Side-chain replacements in a minibinder against structural protein P5

The target is structural protein P5 from Alistipes indistinctus.

Target sequence: MSNARGIRNNNPGNIRKDGSVWRGEVAGPDKSFKTFETMAWGIRAIYHLLNNYRLLYGCDTIEKMIRRWAPPEDGNDTESYISTVANLSGVPRTSRLTTTDRSVMEPIVRAMLRVETGMDVSAADYNQAWERFLKHKK

Starting binder sequence: MAGLSPAERLKAIHQAFIHAYNSGEPIDRERLRRLAGDDPNFRTLIAYYADVFDHNDDESARRLRSAVQELEAGRGLPPFEPRV

The two are predicted to dock like this:
Amino acid sequence: MSNARGIRNNNPGNIRKDGSVWRGEVAGPDKSFKTFETMAWGIRAIYHLLNNYRLLYGCDTIEKMIRRWAPPEDGNDTESYISTVANLSGVPRTSRLTTTDRSVMEPIVRAMLRVETGMDVSAADYNQAWERFLKHKK
Amino acid sequence: MAGLSPAERLKAIHQAFIHAYNSGEPIDRERLRRLAGDDPNFRTLIAYYADVFDHNDDESARRLRSAVQELEAGRGLPPFEPRV
């Protein structure tokens, strides 16, 4: 079954509240997790986070990104997560990524959403999310 | 009042930056300047953070990461050269 919380919040990455307000973020009833106005904003937030991981922390591969995204220290099966994303995306786990390359990053994010929610979202949502990511990379 | 260690100052500057960076709000340059104090290396570091905020690209990020590494190693930073 899908993660209904991430779908309800338009926040498929389950990004936690942190005292800041992100682009597309709106007030919502969830006390711990951000709410986005649309799914496209929620997916854009994931593109934004992975771009930050690469630029600010040097996380430029699936394994480095997922280790930061779902660290084993938080009780995650991070190795299984990494393997699943690499397999579903068709991108090897140690390949260097350019986070502004949609042909690479969209399959990765689709795989992450599958792990997080058990669902896929519409192509229109991914189209809008990518357009917003490029327009508002910061 | 006790001053911040270099590591504490770096963390505070980074935290102030990431808050603006994630939200899309303008970077609070006055706050960063106050956190840097009179230390010329930390004042130069603020320019590297602003460069990442302005360009959000591989070159600015690499320059920032390198500058942070130099400060952590106890070395000084070269003057910041703005991008065209």
């Amino acid at each position: 079954m899908s993660n209904a919380r991430g779908i309800r919040n338009n926040n498929p990455g389950n990004i936690r509240k942190d005292g800041s307000v992100w682009r597309g973020e709106v007030a919502g009833p969830d006390k711990s997790f951000k709410t986005f106005e649309t799914m496209a904003w929620g997916i854009r937030a994931i593109y934004h986070l992975l771009n930050n991981y690469r630029l600010l922390y040097g996380c430029d591969t699936i394994e480095k990104m997922i280790r930061r995204w779902a660290p084993p220290e938080d009780g995650n099966d991070t190795e299984s997560y990494i393997s699943t994303v690499a397999n579903l995306s068709g991108v090897p786990r140690t390949s260097r990524l350019t986070t502004t390359d949609r042909s690479v990053m969209e399959p990765i994010v689709r795989a992450m959403l599958r792990v997080e929610t058990g669902m896929d979202v519409s192509a229109a949502d991914y189209n809008q999310a990518w357009e917003r990511f490029l327009k508002h990379k910061k | 009042m006790a001053g911040l260690s270099p590591a504490e100052r770096l963390k505070a500057i980074h935290q102030a930056f990431i808050h603006a960076y994630n939200s899309g709000e303008p970077i609070d340059r006055e706050r960063l300047r106050r956190l840097a104090g009179d230390d010329p290396n930390f004042r130069t570091l603020i320019a590297y953070y602003a460069d990442v905020f302005d360009h959000n690209d591989d070159e600015s990020a690499r320059r920032l990461r390198s500058a942070v590494q130099e400060l952590e190693a106890g070395r000084g930073l070269p003057p910041f050269e703005p991008r065209v």

All structures and binding effects described here are computed predictions, not measurements.

If Asn22Lys and Ser23Tyr are engineered into the starting binder, the target is predicted to find it a far looser partner. Binder Asn22, in helix 1, rests against target Trp22 and hydrogen-bonds to target Asn52, while binder Ser23 only grazes the surface. Two larger side chains may crowd this spot, but the design has no reliable bound model to show it. Neither replacement is kept.

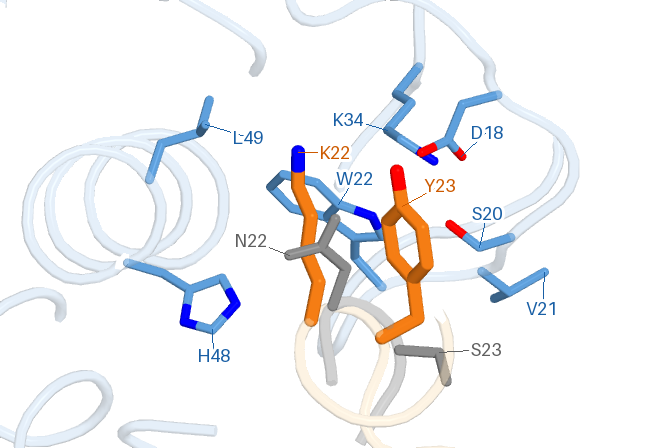
Asn22Lys and Ser23Tyr overlaid on the earlier pose, with old side chains gray, new ones orange, and target residues, including Val21 and Trp22, blue. The close-ups each come from a single predicted structure, whose polar contacts are dashed; only those that persist from model to model count as bonds in the text.

Provided Asn22Ser and Asp54Trp are present, the binder's hold is expected to loosen greatly. Serine is polar but may be too short to reproduce the bond to target Asn52, and tryptophan adds bulk where binder Asp54 only brushes target Lys138. The binder cannot be placed with confidence, and either change could be responsible.

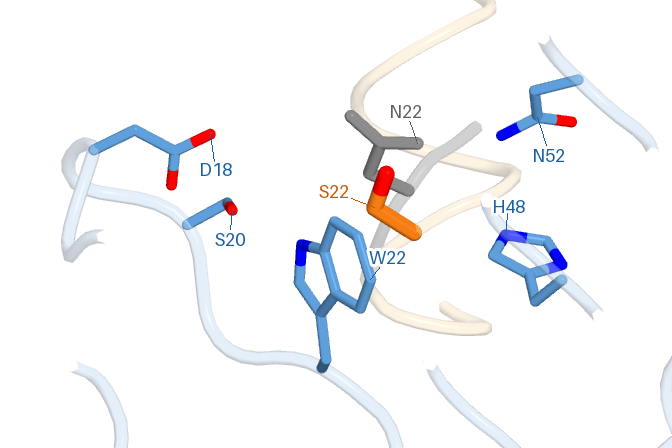
Asn22Ser beside target Trp22, His48 and Asn52.

Predicted outcome of Ala61Leu with Arg65Tyr: a greatly destabilized complex. In binder helix 4, Ala61 sits against target Leu55, while Arg65 hydrogen-bonds to that leucine's backbone and lies along target Leu56. A rigid tyrosine probably cannot copy arginine's reach, and leucine may not fit the alanine's space, though the new arrangement is uncertain.

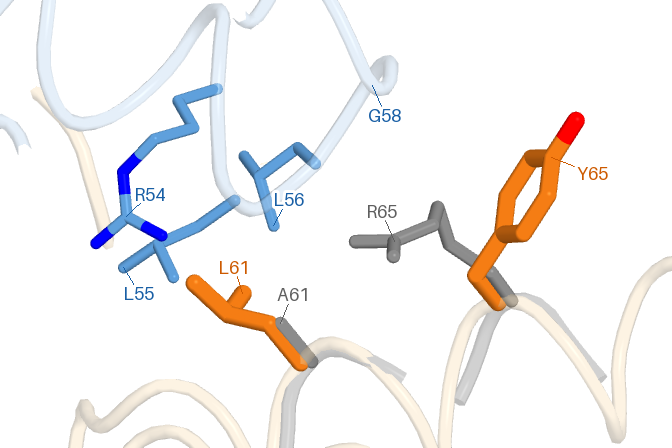
Ala61Leu and Arg65Tyr overlaid on the earlier pose, near target Arg54, Leu55 and Leu56.

Computed consequence of Tyr21Arg with Val84Asp: strengthened binding. Binder Tyr21 lies against target Asn52, Leu56 and Lys138, and arginine exchanges that packing for a hydrogen bond to Asn52. Binder position 84 makes no lasting contact before or after, so position 21 is the likelier source of the gain, although the two are not separated. Both replacements are carried into the best design so far.

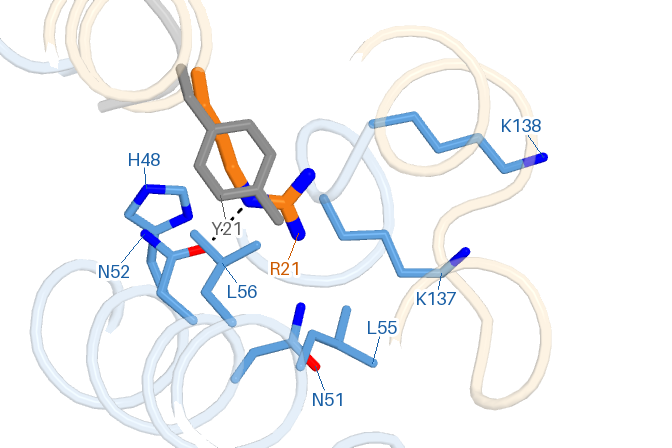
Tyr21Arg among target Asn52, Leu56 and Lys138.

With Asn22His and Ala61Arg built into that design, the target is expected to find it a much looser partner. Binder Asn22 now hydrogen-bonds to target His48 as well as Asn52, a geometry that a histidine ring may not match. Arginine also puts a long, charged chain where alanine meets hydrophobic target Leu55. No dependable pose emerges to distinguish these explanations.

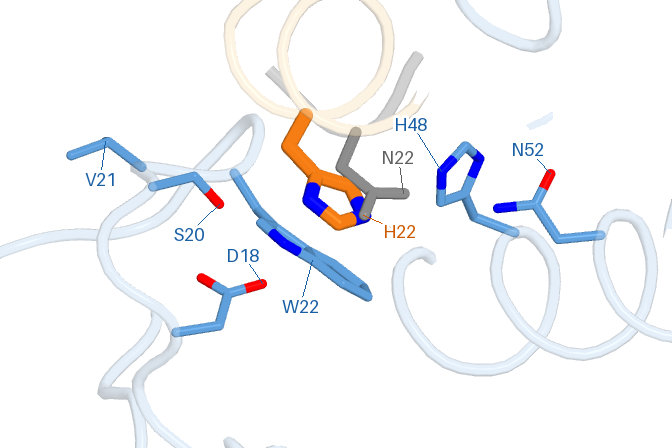
Asn22His overlaid on the earlier pose, with target Trp22, His48 and Asn52.

Provided His14Ile and Asp58Gln are present, the modelled hold on the target loosens sharply. Binder His14 both touches and hydrogen-bonds to target Tyr57, and binder Asp58 forms a salt bridge with target Arg54. The new complex is poorly defined, but isoleucine's side chain cannot hydrogen-bond and glutamine has no charge, so both polar links are plausibly compromised.

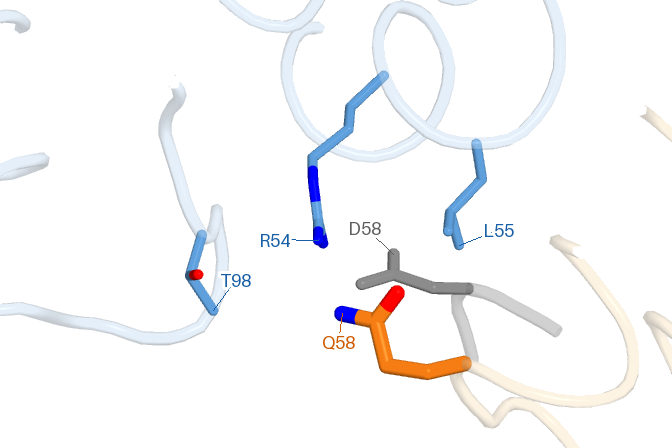
Asp58Gln overlaid on the earlier pose, beside target Arg54 and Leu55.

Expected outcome of Ile18Val with Asp57Ala: a much less stable complex. Binder Ile18 nestles against target Leu56, whereas binder Asp57 hardly reaches target Leu55. The shorter valine might leave a hydrophobic gap, or the aspartate might help shape its loop. Without a trustworthy bound model, the size of the loss is unexplained.

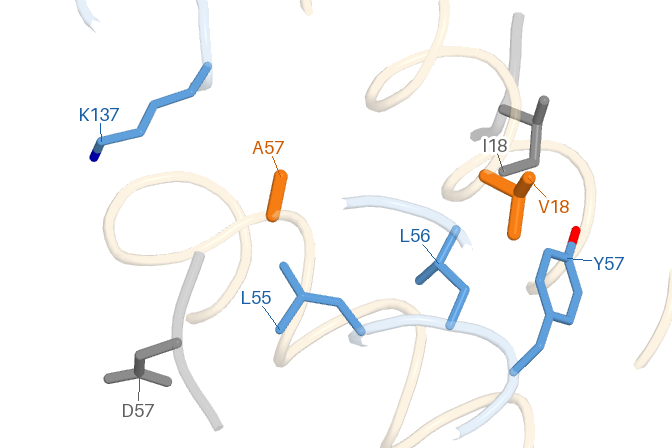
Ile18Val and Asp57Ala overlaid on the earlier pose, near target Leu55, Leu56 and Tyr57.

Predicted consequence of Gly24Ser with Asp54Ser: weakened binding. Binder Gly24 skims target Arg23, and serine there makes a backbone-to-backbone hydrogen bond with target Val21. Binder position 54 loses its faint contact with target Lys138. The added bond does not rescue the design, perhaps because the loop benefits from glycine's flexibility or the lysine from a nearby negative charge.

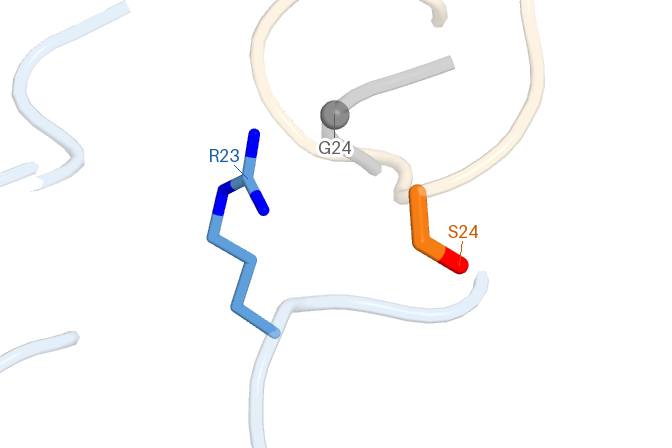
Gly24Ser next to target Arg23.

If Gly24Tyr and Asn56Ile are introduced, the target is predicted to find the binder a looser partner. The tyrosine lies against target Arg23, the isoleucine keeps the asparagine's contact with target Lys138, and binder Arg21 gains contact with target His48. These contacts do not explain the decline. Glycine and asparagine both tolerate unusual backbone angles, so loop strain is one possibility.

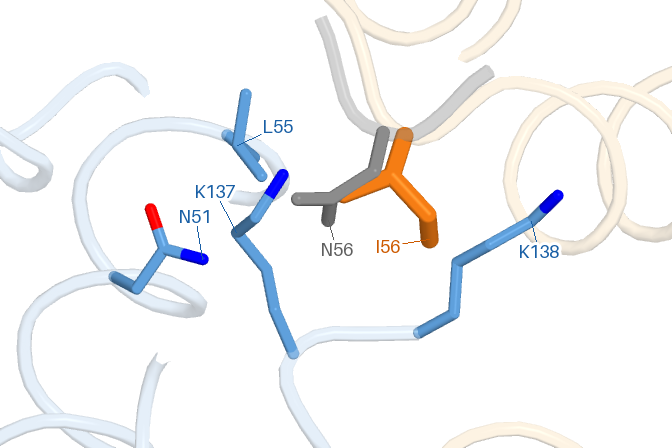
Asn56Ile among target Asn51, Leu55, Lys137 and Lys138.

With Arg21Lys and Asp58Ala present, the binder's hold is expected to slacken greatly. Lysine keeps arginine's charge but may miss its hydrogen bond to target Asn52, and alanine cannot form the salt bridge to target Arg54. No convincing pose is found. Both designs that remove binder Asp58 fare badly, which suggests that its charge matters, though each carries another replacement.

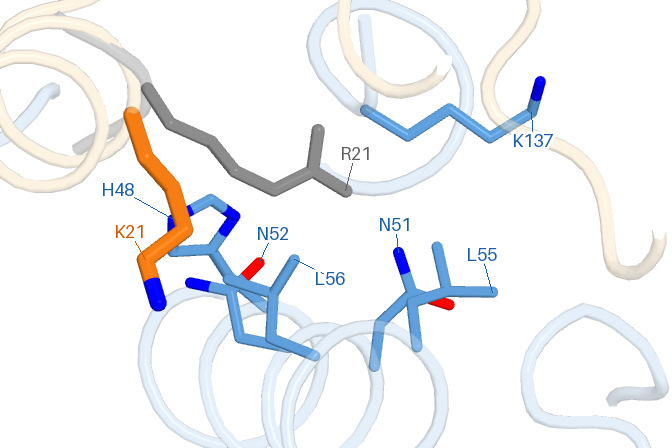
Arg21Lys overlaid on the earlier pose, with target His48, Asn52 and Leu56.

Computed outcome of Ser23Ala with Ala61Gly: a stabilized complex. Binder Ala23 brushes target Val21, Trp22 and Arg23 just as serine does, and binder Gly61 touches target Leu55 less than alanine does. The contacts offer no clear reason for the gain, although smaller side chains might let neighboring residues settle closer. Both replacements join the best design so far.

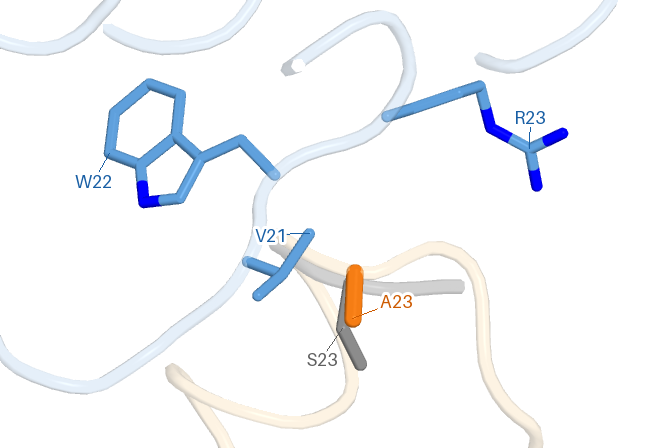
Ser23Ala beside target Val21, Trp22 and Arg23.

Expected consequence of Arg21Met with Glu81Asn: stronger binding. Binder position 21 gives up its hydrogen bond to target Asn52, packs against target Leu56 and bonds through its backbone to target His48. Binder Ile18 takes over from Phe17 against the same leucine. Binder Asn22 gains contact with target Leu49, bonds to His48 through its backbone instead of its side chain, and loses a backbone bond with target Arg23.

Flexible, nonpolar methionine seems to suit this leucine-rich surface. Binder position 81 has no steady contact in either form, but its contribution cannot be excluded. Both replacements are kept in the best design so far.

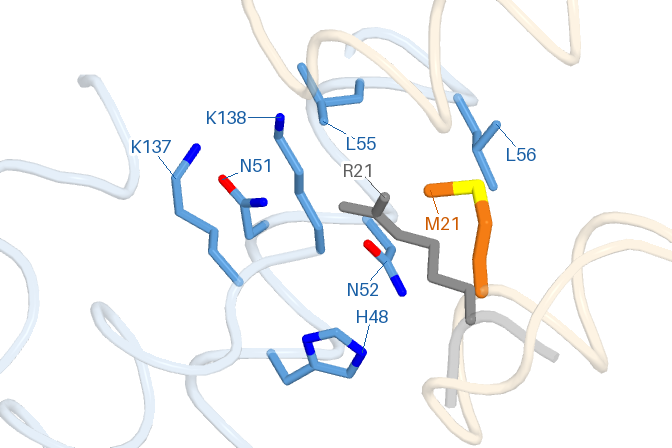
Arg21Met among target His48, Asn52 and Leu56.

If Asn22Arg and Gly24Asp are engineered into this binder, the target is predicted to find it a far looser partner. The aspartate forms salt bridges with target Arg23, Arg44 and Lys137. However, the arginine lacks the asparagine's contacts with target Leu49 and Asn52, binder His14 leaves target Tyr57, and binder Asn56 loses its backbone bond to Lys137. The new charge pairs apparently cannot repay these losses.

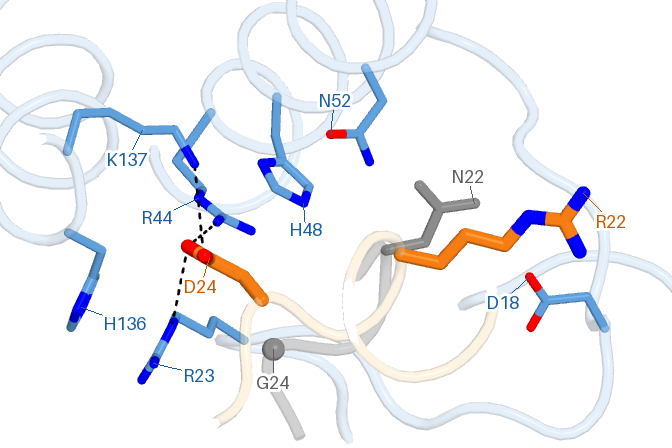
Asn22Arg and Gly24Asp near target Arg23, Arg44, His48 and Asn52.

Provided Met21Val and Gly24Asp are present, the computed hold loosens greatly. Valine keeps the backbone bond to target His48 but no longer reaches target Leu56, which binder Phe17 touches again. The aspartate pairs with target Arg23 and Arg44, while binder Asn22 loses target Leu49 and binder Val52 and Asn56 lose target Leu55. Poorer coverage of the leucines is a plausible cause.

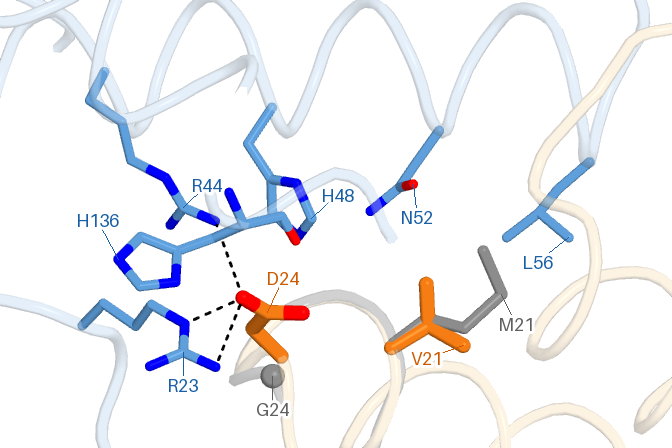
Met21Val and Gly24Asp with target Arg23, Arg44, His48 and Leu56.

Predicted outcome of Met21Val with Asn22Arg: a severely destabilized complex. The design gives up both the methionine that reaches target Leu56 and the asparagine that bonds to target Asn52, and it has no reliable placement. These replacements thus fare badly together even without Gly24Asp, although their shares remain unknown.

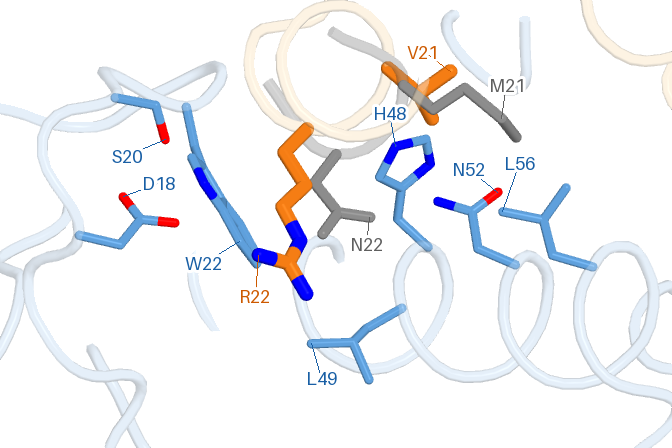
Met21Val and Asn22Arg among target Trp22, Leu49, Asn52 and Leu56.

Modelled consequence of Gly24Asp with Arg43Gln: weakened binding. The aspartate again bridges to target Arg23 and Arg44, but binder His14 loses target Tyr57 and binder Asn22 loses target Leu49. Binder position 43 has no steady contact either way, so suspicion falls mainly on the aspartate. Engaging this basic patch may pull the binder away from more useful contacts.

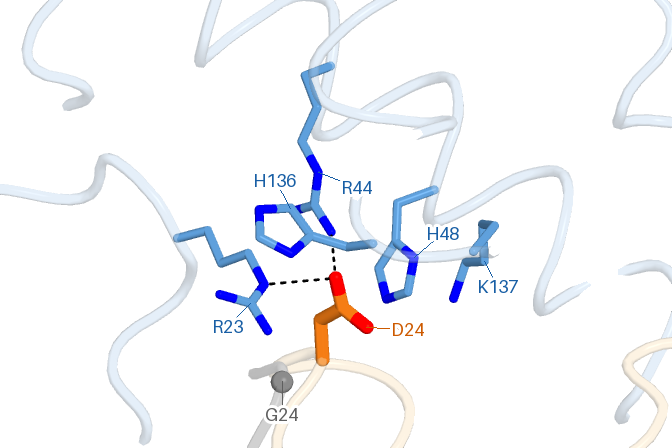
Gly24Asp beside target Arg23, Arg44 and His48.

With Asn22Arg and Leu64Tyr built in, the target is expected to find the binder a much looser partner. Tyrosine packs against target Leu56, which binder Leu64 only grazes, but position 22 retains only its contact with target Trp22. The binder shifts, its Ile18 comes off Leu56, and hydrogen bonds to target Tyr57 and Lys137 are lost. Either larger side chain could drive the movement.

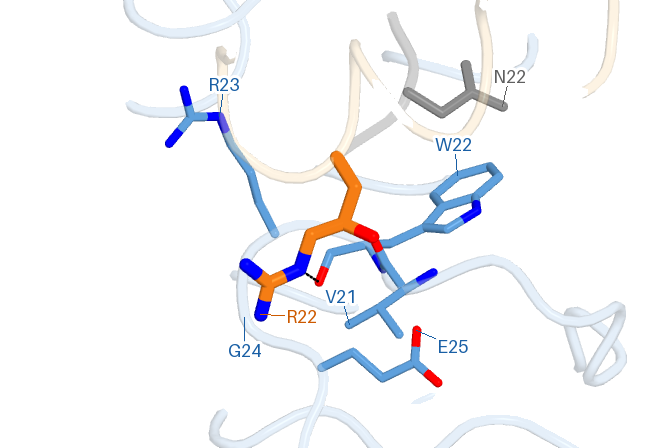
Asn22Arg near target Val21, Trp22 and Arg23, with the old binder overlaid on the new pose.

The best design overall is the one that introduces Arg21Met and Glu81Asn. Relative to the start it carries Tyr21Met, Ser23Ala, Ala61Gly, Glu81Asn and Val84Asp. It is predicted to bind far better, and its interface is modelled with confidence.

Final binder sequence: MAGLSPAERLKAIHQAFIHAMNAGEPIDRERLRRLAGDDPNFRTLIAYYADVFDHNDDESGRRLRSAVQELEAGRGLPPFNPRD

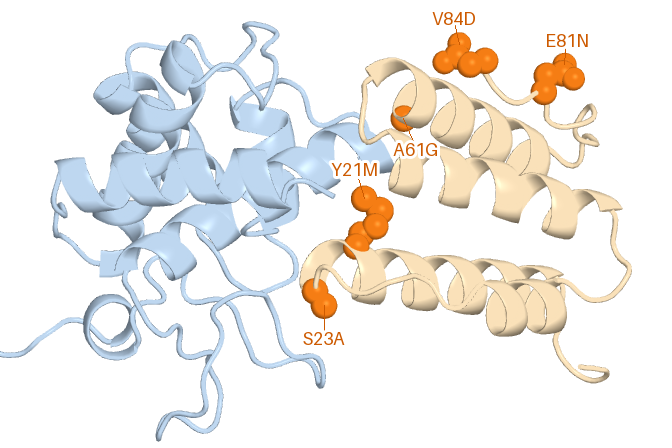
The whole final complex, with the target pale blue, the binder pale orange, and side chains that differ from the start as orange spheres.

The predictions favor a binder that covers target Leu55, Leu56 and Tyr57 and surrounds that patch with well-placed polar groups. In binder helix 1, this means His14 bonding to target Tyr57, hydrophobic Ile18 and Met21 against target Leu56, and the compact amide of Asn22 between target Trp22, Leu49 and Asn52. Every design that replaces Asn22 fares far worse. Further along the binder, Val52 and Asn56 cover target Leu55, with Asn56 also bonding to target Asn51 and Lys137. Acidic Asp58 pairs with target Arg54, and the long Arg65 reaches the target backbone at Arg54 and Leu55.

The predictions also favor small residues at binder positions 23, 24 and 61. They disfavor designs that add bulk there, shorten position 18 or 21 to valine, neutralize Asp58, or gain salt bridges from position 24 at the expense of existing packing. Because all replacements come in pairs, each of these preferences for a single position remains an inference.